# Tuning an antibody against a Bacillus oxidoreductase domain

The target is a molybdenum cofactor oxidoreductase dimerisation domain-containing protein from Bacillus.

Target sequence: MWAVSPNSMIVHPQNGQLIKHEVLDIFGWTWAENPIVSVEVSTDGGENWKEAIVEARKNVEWQKFSFRWLPKSAGEYLIIVRAFDSLGNCQPLTSRRNQVSRAMIFVQNSLDEKNLHPNID

Starting antibody Fv, numbered sequentially along each chain: VH: EVQLVQSGAEVKKPGESLKISCKGSGYTFTDYYIGWVRQMPGKGLEWMGDIQPETGEIYYSEKFKVQVTISADKSISTAYLQWSSLKASDTAMYYCARRPSEQSLNFDYWGQGTLVTVSS VL: DIVMTQTPLSLSVTPGQPASISCRSSQSLASFLDDNRLHWYLQKPGQSPQLLIYEASNRFEGVPDRFSGSGSGTDFTLKISRVEAEDVGVYYCMQTYELPSTFGQGTKVEIK

The predicted pose of the binder on its target:
């Protein structure tokens, strides 16, 4: 009953980070007593989820995950990551010690022709 | 079936303008970037830039950003590559190709190419 | 910009024999978890490029199993176990580690 439930930590991007509008690697760690077999990433605040690449379990070590992404537009994004273990346990969305990992980021506008650099400070 | 169909071959003189097109079908056009790739006669492939058709946002290769304009009209699932004043050195085959916004980011489907010949 | 260097630039192969093409990047394509941001294309004579191998080692749908990709970091290899007549063309590697996306110079494969 007291087994370590699925957890995750976003290493990059960091909460509040300003990101150039280019390829972004979303990556970090997941862990649980049982092997993590799936990691999902949402870039729209939990409305849609996509499968990330997750490292195979090696002994009792934490497992890396990564998700490459090219944002469709400049603007604000809420990145959410949730891990699933081999028993079907999942990180809850709210109100638990092992709740999903979140990062709010800001993607800069990249308009070549106008030499514009929107500042969202 | 995913298809990218490009406009036909062009023969132009230096100084003339040109706009070539790439129409996507068989998929949700706005879910993918459209990239343009140049191939000079007998040479390799060069990425020119990408456009996101939903937002109109463009990434240009530094080499091409002042030479061409990339645009799209999402209402007709079409992307464009255009020159305001062609040079003989613009003679090349031009491909469009699509790539997703996550994971692979590779060009999975390509248009048939548009041959542009610029000569006096 | 990441420079992709292919070797050899040209290759003549007896039908049924293996072929191997090398692609080297000017900087590591490795990231936190993987280094699979390298892809291979074939451009047959008179045709558009077509995707063969994505993410270093995965065959695209419909690609014969005689094609395989491997490598990591800065060094990547495309292998054809038994070259057939329809494999003639120019092979390109491409990186998607960062923008601008860049291609190798191409390797022309011919049957002798």
């Amino acid at each position: 009953m007291w087994a370590v439930s699925p957890n995750s930590m976003i290493v990059h991007p960091q909460n509040g980070q300003l990101i150039k509008h280019e390829v972004l690697d979303i990556f970090g760690w997941t862990w649980a007593e049982n092997p993590i077999v799936s990691v999902e990433v949402s870039t729209d605040g939990g409305e849609n989820w996509k499968e990330a690449i997750v490292e195979a379990r090696k002994n009792v070590e934490w497992q890396k995950f990564s998700f490459r992404w090219l944002p469709k537009s400049a603007g604000e994004y809420l990145i959410i990551v949730r891990a699933f273990d081999s028993l079907g346990n999942c990180q809850p969305l709210t109100s638990r010690r092992n709740q999903v990992s979140r990062a709010m980021i800001f993607v800069q506008n990249s308009l070549d022709e106008k030499n514009l650099h929107p500042n969202i400070d | 079936e995913v298809q990218l169909v490009q406009s036909g071959a062009e023969v132009k003189k230096p100084g003339e303008s040109l706009k070539i097109s790439c129409k996507g079908s068989g998929y949700t056009f706005t879910d993918y970037y459209i990239g343009w790739v140049r191939q000079m006669p007998g040479k390799g492939l060069e990425w020119m830039g990408d456009i996101q058709p939903e937002t109109g946002e463009i990434y240009y290769s530094e080499k091409f950003k002042v030479q061409v304009t990339i645009s799209a009209d999402k209402s007709i699932s079409t992307a464009y590559l255009q020159w305001s004043s062609l040079k003989a050195s613009d003679t090349a085959m031009y491909y469009c190709a699509r790539r997703p916004s996550e994971q692979s980011l590779n060009f999975d489907y390509w248009g048939q190419g548009t041959l542009v010949t610029v000569s006096s | 910009d990441i420079v992709m260097t292919q070797t050899p630039l040209s290759l003549s192969v007896t039908p049924g024999q293996p072929a191997s093409i090398s692609c080297r990047s000017s900087q590591s394509l490795a990231s936190f978890l993987d280094d699979n941001r390298l892809h291979w294309y074939l451009q047959k004579p008179g045709q558009s490029p077509q995707l063969l191998i994505y993410e270093a080692s995965n065959r695209f749908e419909g690609v014969p199993d005689r094609f395989s990709g491997s490598g990591s970091g800065t060094d990547f290899t495309l292998k054809i176990s038994r070259v057939e007549a329809e494999d003639v063309g120019v092979y390109y590697c491409m990186q998607t580690y960062e923008l601008p996306s860049t291609f190798g110079q191409g390797t022309k494969v011919e049957i002798k």

All structures and binding effects here are model predictions, so experiments might show something different.

## Heavy Q52V and heavy S101E

What would you expect heavy Q52V and S101E to do to binding? Strengthen it, according to the prediction, and this mutant becomes the baseline.

In CDR-H3, heavy S101 offers only a backbone hydrogen bond to target L70. Glutamate keeps that bond and adds salt bridges to target K50 and K72, plus a hydrogen bond to W69. In CDR-H2, valine rests against target K72 as glutamine did. An acid between lysines looks like the main gain, though neither swap is tested alone.

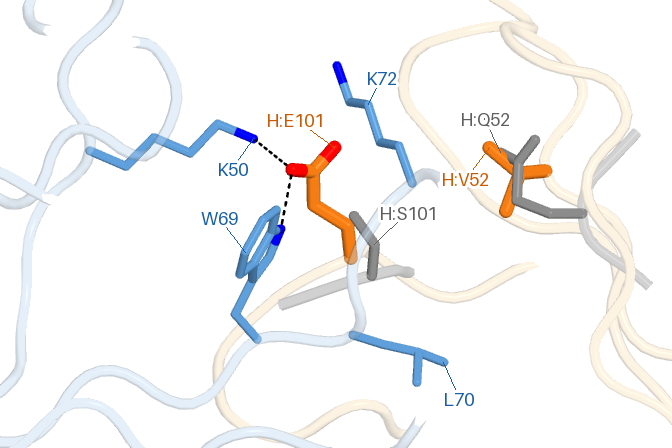
Heavy S101E and Q52V with target K50, W69, L70 and K72, showing old side chains in gray, new ones in orange and target residues in blue. The close-ups each come from a single predicted structure, whose polar contacts are dashed; the text counts only contacts that most of the models share.

## Heavy E102I

Is heavy E102I bad news for binding? No, the prediction is about neutral, and the baseline stays.

Isoleucine gives up this CDR-H3 position's salt bridge to target K50 but still lies against K50, F67 and W69. The charge may be dispensable because heavy E101 already pairs with that lysine. A salt bridge gained between light R37 and target D25 may also compensate.

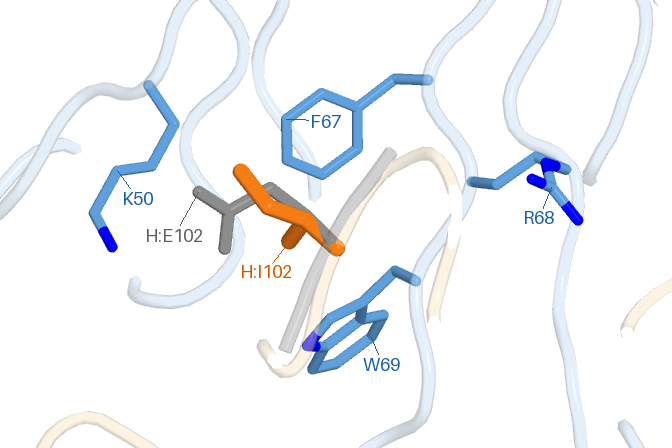
Heavy E102I beside target K50, F67, R68 and W69.

## Light L33R and light E98Y

Is the mutant with light L33R and E98Y predicted to improve on the baseline? No, it is a large step backward.

Light L33, in CDR-L1, nestles among target I53, E55, K64, F65 and S66, while light E98 in CDR-L3 only grazes target E22 and V23. The mutant has no reliable modelled pose. Arginine plausibly fits badly in a leucine's place beside target K64, but the tyrosine could share the blame.

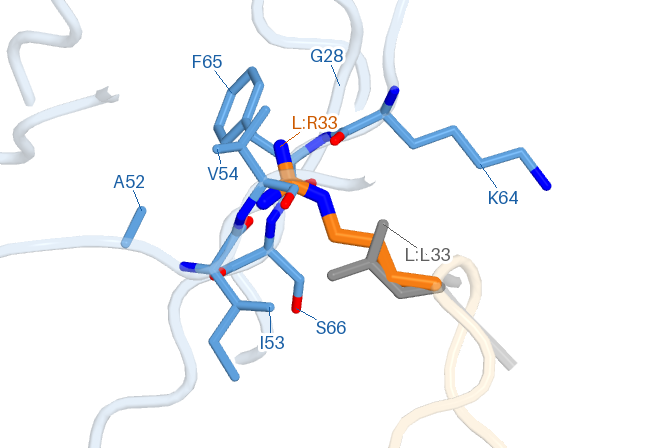
Light L33R overlaid on the baseline pose, near target I53, K64, F65 and S66.

## Heavy T55N and light F32Y

How should heavy T55N and light F32Y affect binding? They are predicted to weaken it greatly.

Heavy T55 in CDR-H2 hydrogen bonds to the backbone of target K72. Light F32 in CDR-L1 sits against target F27, G28, W29 and K64. That largely aromatic patch may have no room for an added hydroxyl, although the mutant's placement is too uncertain to show which swap hurts.

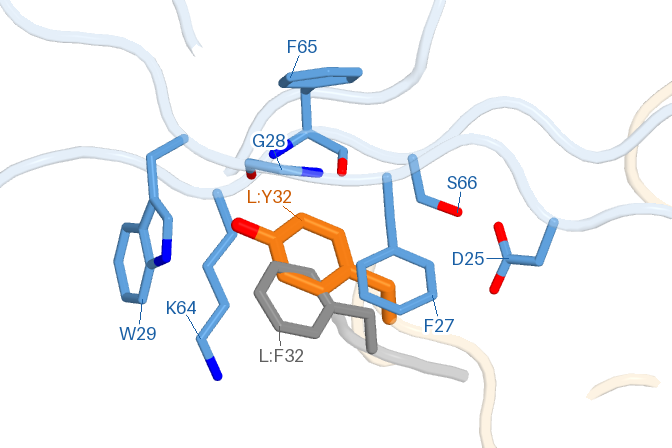
Light F32Y overlaid on the baseline pose, with target F27, G28, W29 and K64.

## Heavy Y59K and light Y97F

Do heavy Y59K and light Y97F spell trouble? Yes, predicted binding suffers badly.

Heavy Y59 in CDR-H2 touches target H21 and L70 and hydrogen bonds to the P71 backbone. Lysine holds on to H21 alone, and nearby heavy E54 and T55 lose contact with target K72. In CDR-L3, light F97 engages target R68 more than the tyrosine did. The losses around CDR-H2 therefore seem the likelier cause.

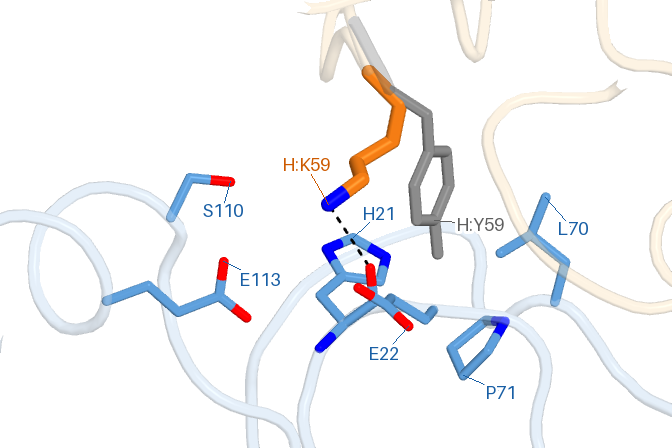
Heavy Y59K with target H21, E22, L70 and P71.

## Heavy Y33W and light E55F

Does the mutant with heavy Y33W and light E55F beat the baseline? No, it is predicted to be far worse.

Heavy Y33 in CDR-H1 hydrogen bonds to the target backbone from L70 to K72, whereas light E55 in CDR-L2 hardly reaches target I53. Tryptophan is bulkier and lacks the tyrosine hydroxyl, which could explain the drop, but there is no trustworthy pose to check.

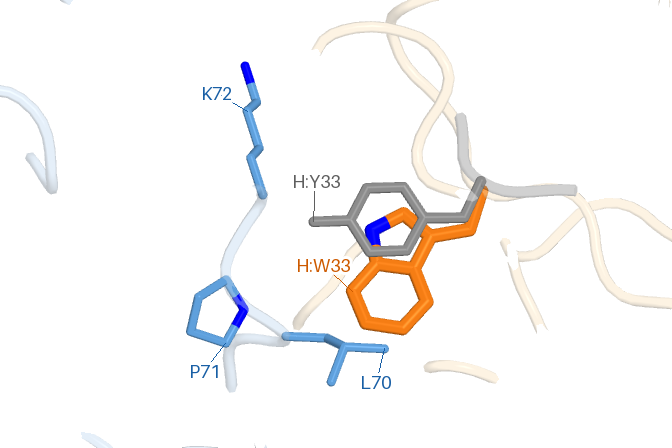
Heavy Y33W overlaid on the baseline pose, beside target L70, P71 and K72.

## Heavy T55I and heavy Q103T

What might heavy T55I and Q103T do to binding strength? Cut it sharply, the model predicts.

Heavy Q103 in CDR-H3 hydrogen bonds to the backbone of target E51 and R68 and lies against I53 and F67. Threonine is probably too short to do the same, and isoleucine at heavy 55 has no hydroxyl to offer the target K72 backbone. With the pose unresolved, either loss could be responsible.

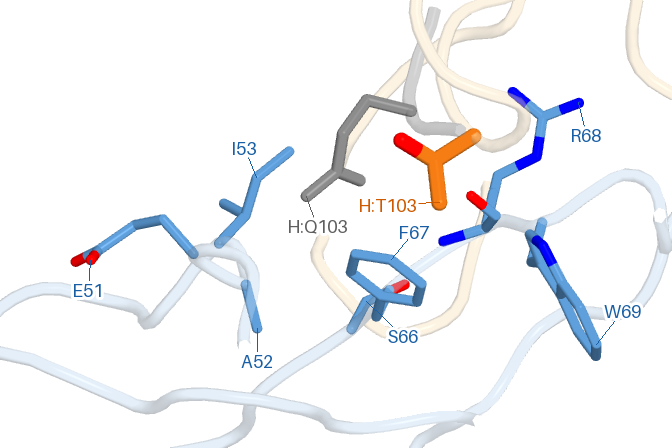
Heavy Q103T overlaid on the baseline pose, among target E51, I53, F67 and R68.

## Heavy E57F

Is heavy E57F bad news at the interface? No, very good news: predicted binding rises greatly, and this is the new baseline.

The CDR-H2 glutamate touches target K72 and S73 without forming a salt bridge. Phenylalanine keeps those neighbours and extends to target H21 and A74. Covering these loops with a ring appears to be worth more than the charge, even though heavy Y33 loses some hydrogen bonding.

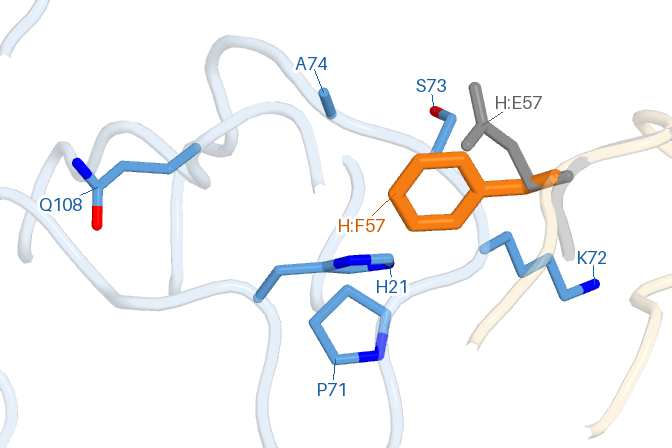
Heavy E57F with target H21, K72, S73 and A74.

## Heavy T55Q and light F32R

Are heavy T55Q and light F32R predicted to be an improvement? No, they are a major setback.

The model cannot place this mutant with confidence. Arginine would replace the ring against target F27 and W29 with a positive charge near K64, and glutamine may be too long to copy threonine's bond to the target K72 backbone. These positions again change together, so their effects remain entangled.

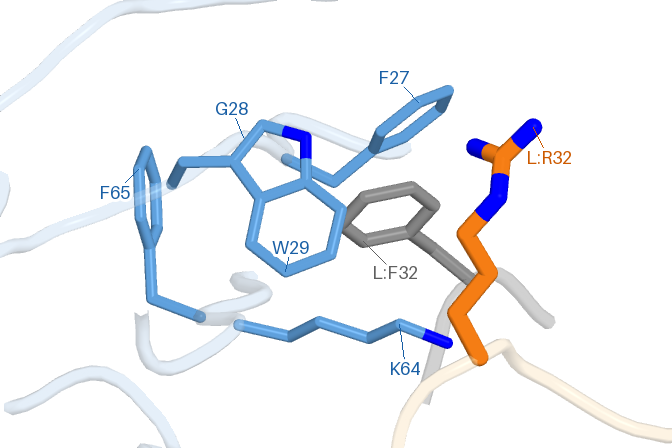
Light F32R overlaid on the baseline pose, near target F27, W29 and K64.

## Heavy Q103W and light S31Y

What do you expect from heavy Q103W with light S31Y? The prediction is much weaker binding.

Tryptophan probably cannot reproduce the hydrogen bond from heavy Q103 to the target E51 backbone. Light S31 in CDR-L1 only brushes target D25, but a tyrosine there might crowd the interface. No dependable pose emerges to settle the matter.

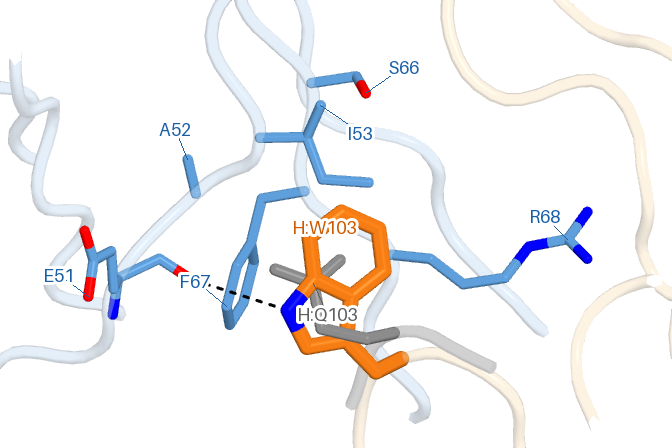
Heavy Q103W with target E51, I53, F67 and R68.

## Light Y97G and light L99R

Do light Y97G and L99R hurt binding? Yes, severely in the model.

These CDR-L3 residues bond through their backbones, light Y97 to target R68 and light L99 to target E22, and the leucine also leans on target L70. Glycine may loosen the loop, while arginine would bring charge to a greasy contact. Both ideas are tentative because the mutant's pose is uncertain.

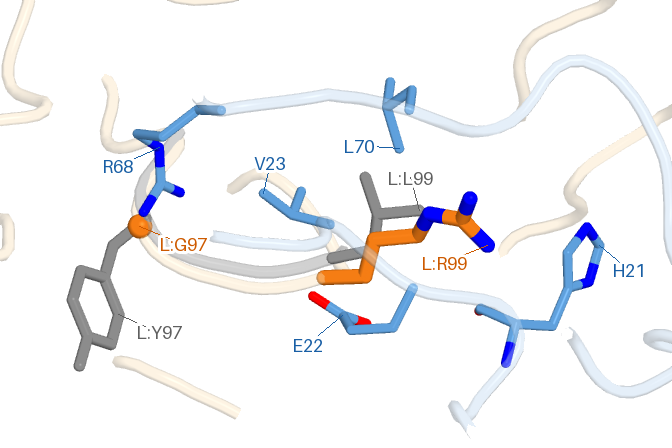
Light L99R and Y97G overlaid on the baseline pose, with target E22, V23, R68 and L70.

## Light S31N and light R37Y

Is the mutant with light S31N and R37Y predicted to outdo the baseline? Yes, it is an improvement, and both CDR-L1 swaps carry forward.

Light R37 holds its positive charge close to target R68. Tyrosine keeps the packing and presumably relieves the repulsion. Meanwhile, light N31 hydrogen bonds to target S66, where serine only skimmed target D25. Either swap, or both, could supply the gain.

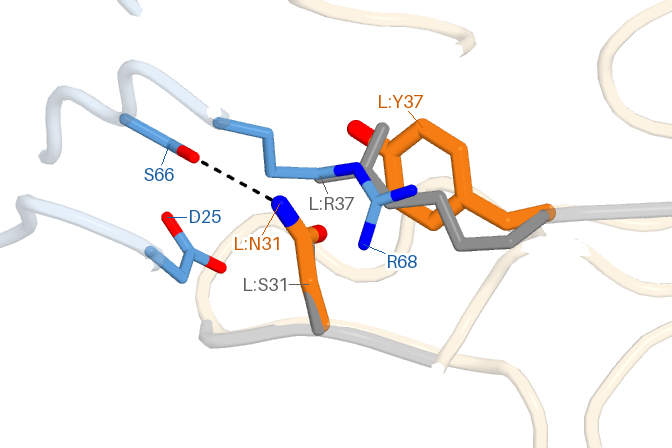
Light R37Y and S31N with target D25, S66 and R68.

## Heavy Q103P and heavy L105F

Which way should heavy Q103P and L105F move binding? Downward, by the prediction, so the baseline stands.

In CDR-H3, phenylalanine keeps leucine's contacts with target V23 and L70 and adds R68 and W69. Proline, however, loses the bond to target E51, the packing against F67 and the backbone pairing with R68, as might be expected of a residue with no backbone NH. Those losses seem to outweigh the extra packing.

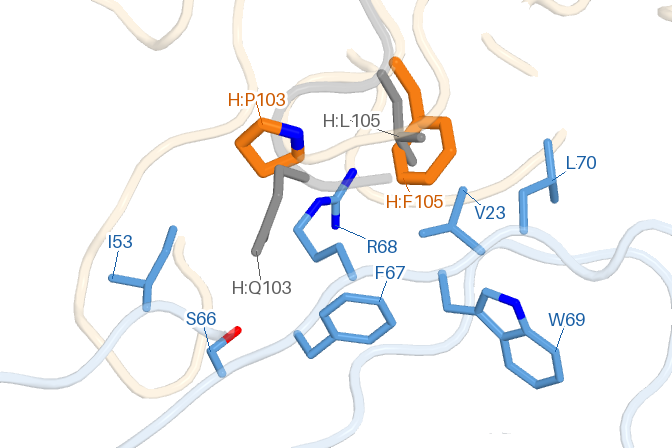
Heavy Q103P and L105F with target V23, I53, F67, R68, W69 and L70.

## Light Y37F

Is light Y37F bad news for binding? No, predicted binding is roughly unchanged, and the baseline keeps its tyrosine.

Both rings lie against target R68, which suggests that the hydroxyl contributes little at this CDR-L1 position.

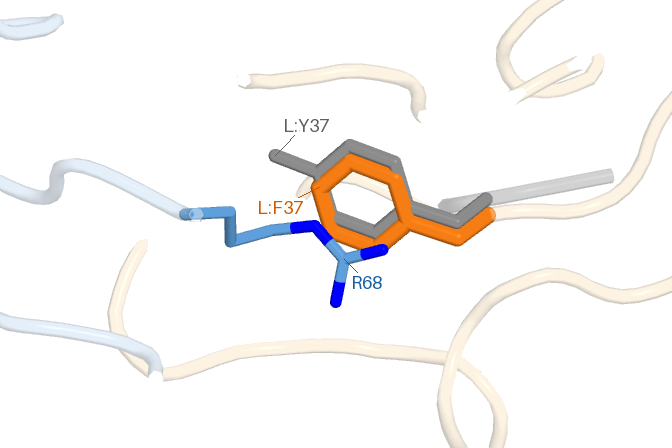
Light Y37F beside target R68.

## What this target wants

The best design carries heavy Q52V, E57F and S101E with light S31N and R37Y. It is predicted to bind far better than the start, with a confidently modelled interface.

Final sequence: VH: EVQLVQSGAEVKKPGESLKISCKGSGYTFTDYYIGWVRQMPGKGLEWMGDIVPETGFIYYSEKFKVQVTISADKSISTAYLQWSSLKASDTAMYYCARRPEEQSLNFDYWGQGTLVTVSS VL: DIVMTQTPLSLSVTPGQPASISCRSSQSLANFLDDNYLHWYLQKPGQSPQLLIYEASNRFEGVPDRFSGSGSGTDFTLKISRVEAEDVGVYYCMQTYELPSTFGQGTKVEIK

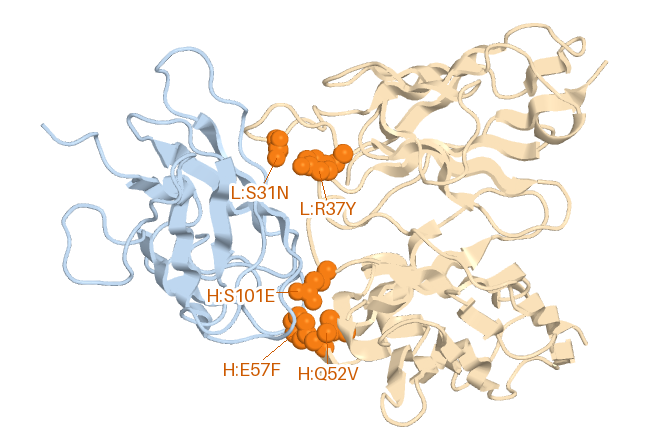
The whole final complex, with the target in pale blue, the binder in pale orange and side chains that differ from the start as orange spheres.

On the heavy chain, the predictions favor an aromatic ring at 57 against target H21 and K72 to A74, the only gain traced to a single swap. They also favor glutamate at heavy 101 between target K50 and K72, tested alongside valine at heavy 52. Heavy Y33, T55, Y59 and Q103 hydrogen bond to the target backbone and look worth keeping, while heavy 102 accepts glutamate or isoleucine.

On the light chain, the predictions favor hydrophobic F32 and L33 on the surface around target F27, W29 and I53, and L99 against target L70. An uncharged ring at light 37 suits target R68, together with asparagine at light 31 to reach target S66.

The predictions argue against putting positive charges in place of these packing residues, or reshaping the side chains that bond to the target backbone. Those warnings come from paired swaps, so the cost at any single position remains an inference.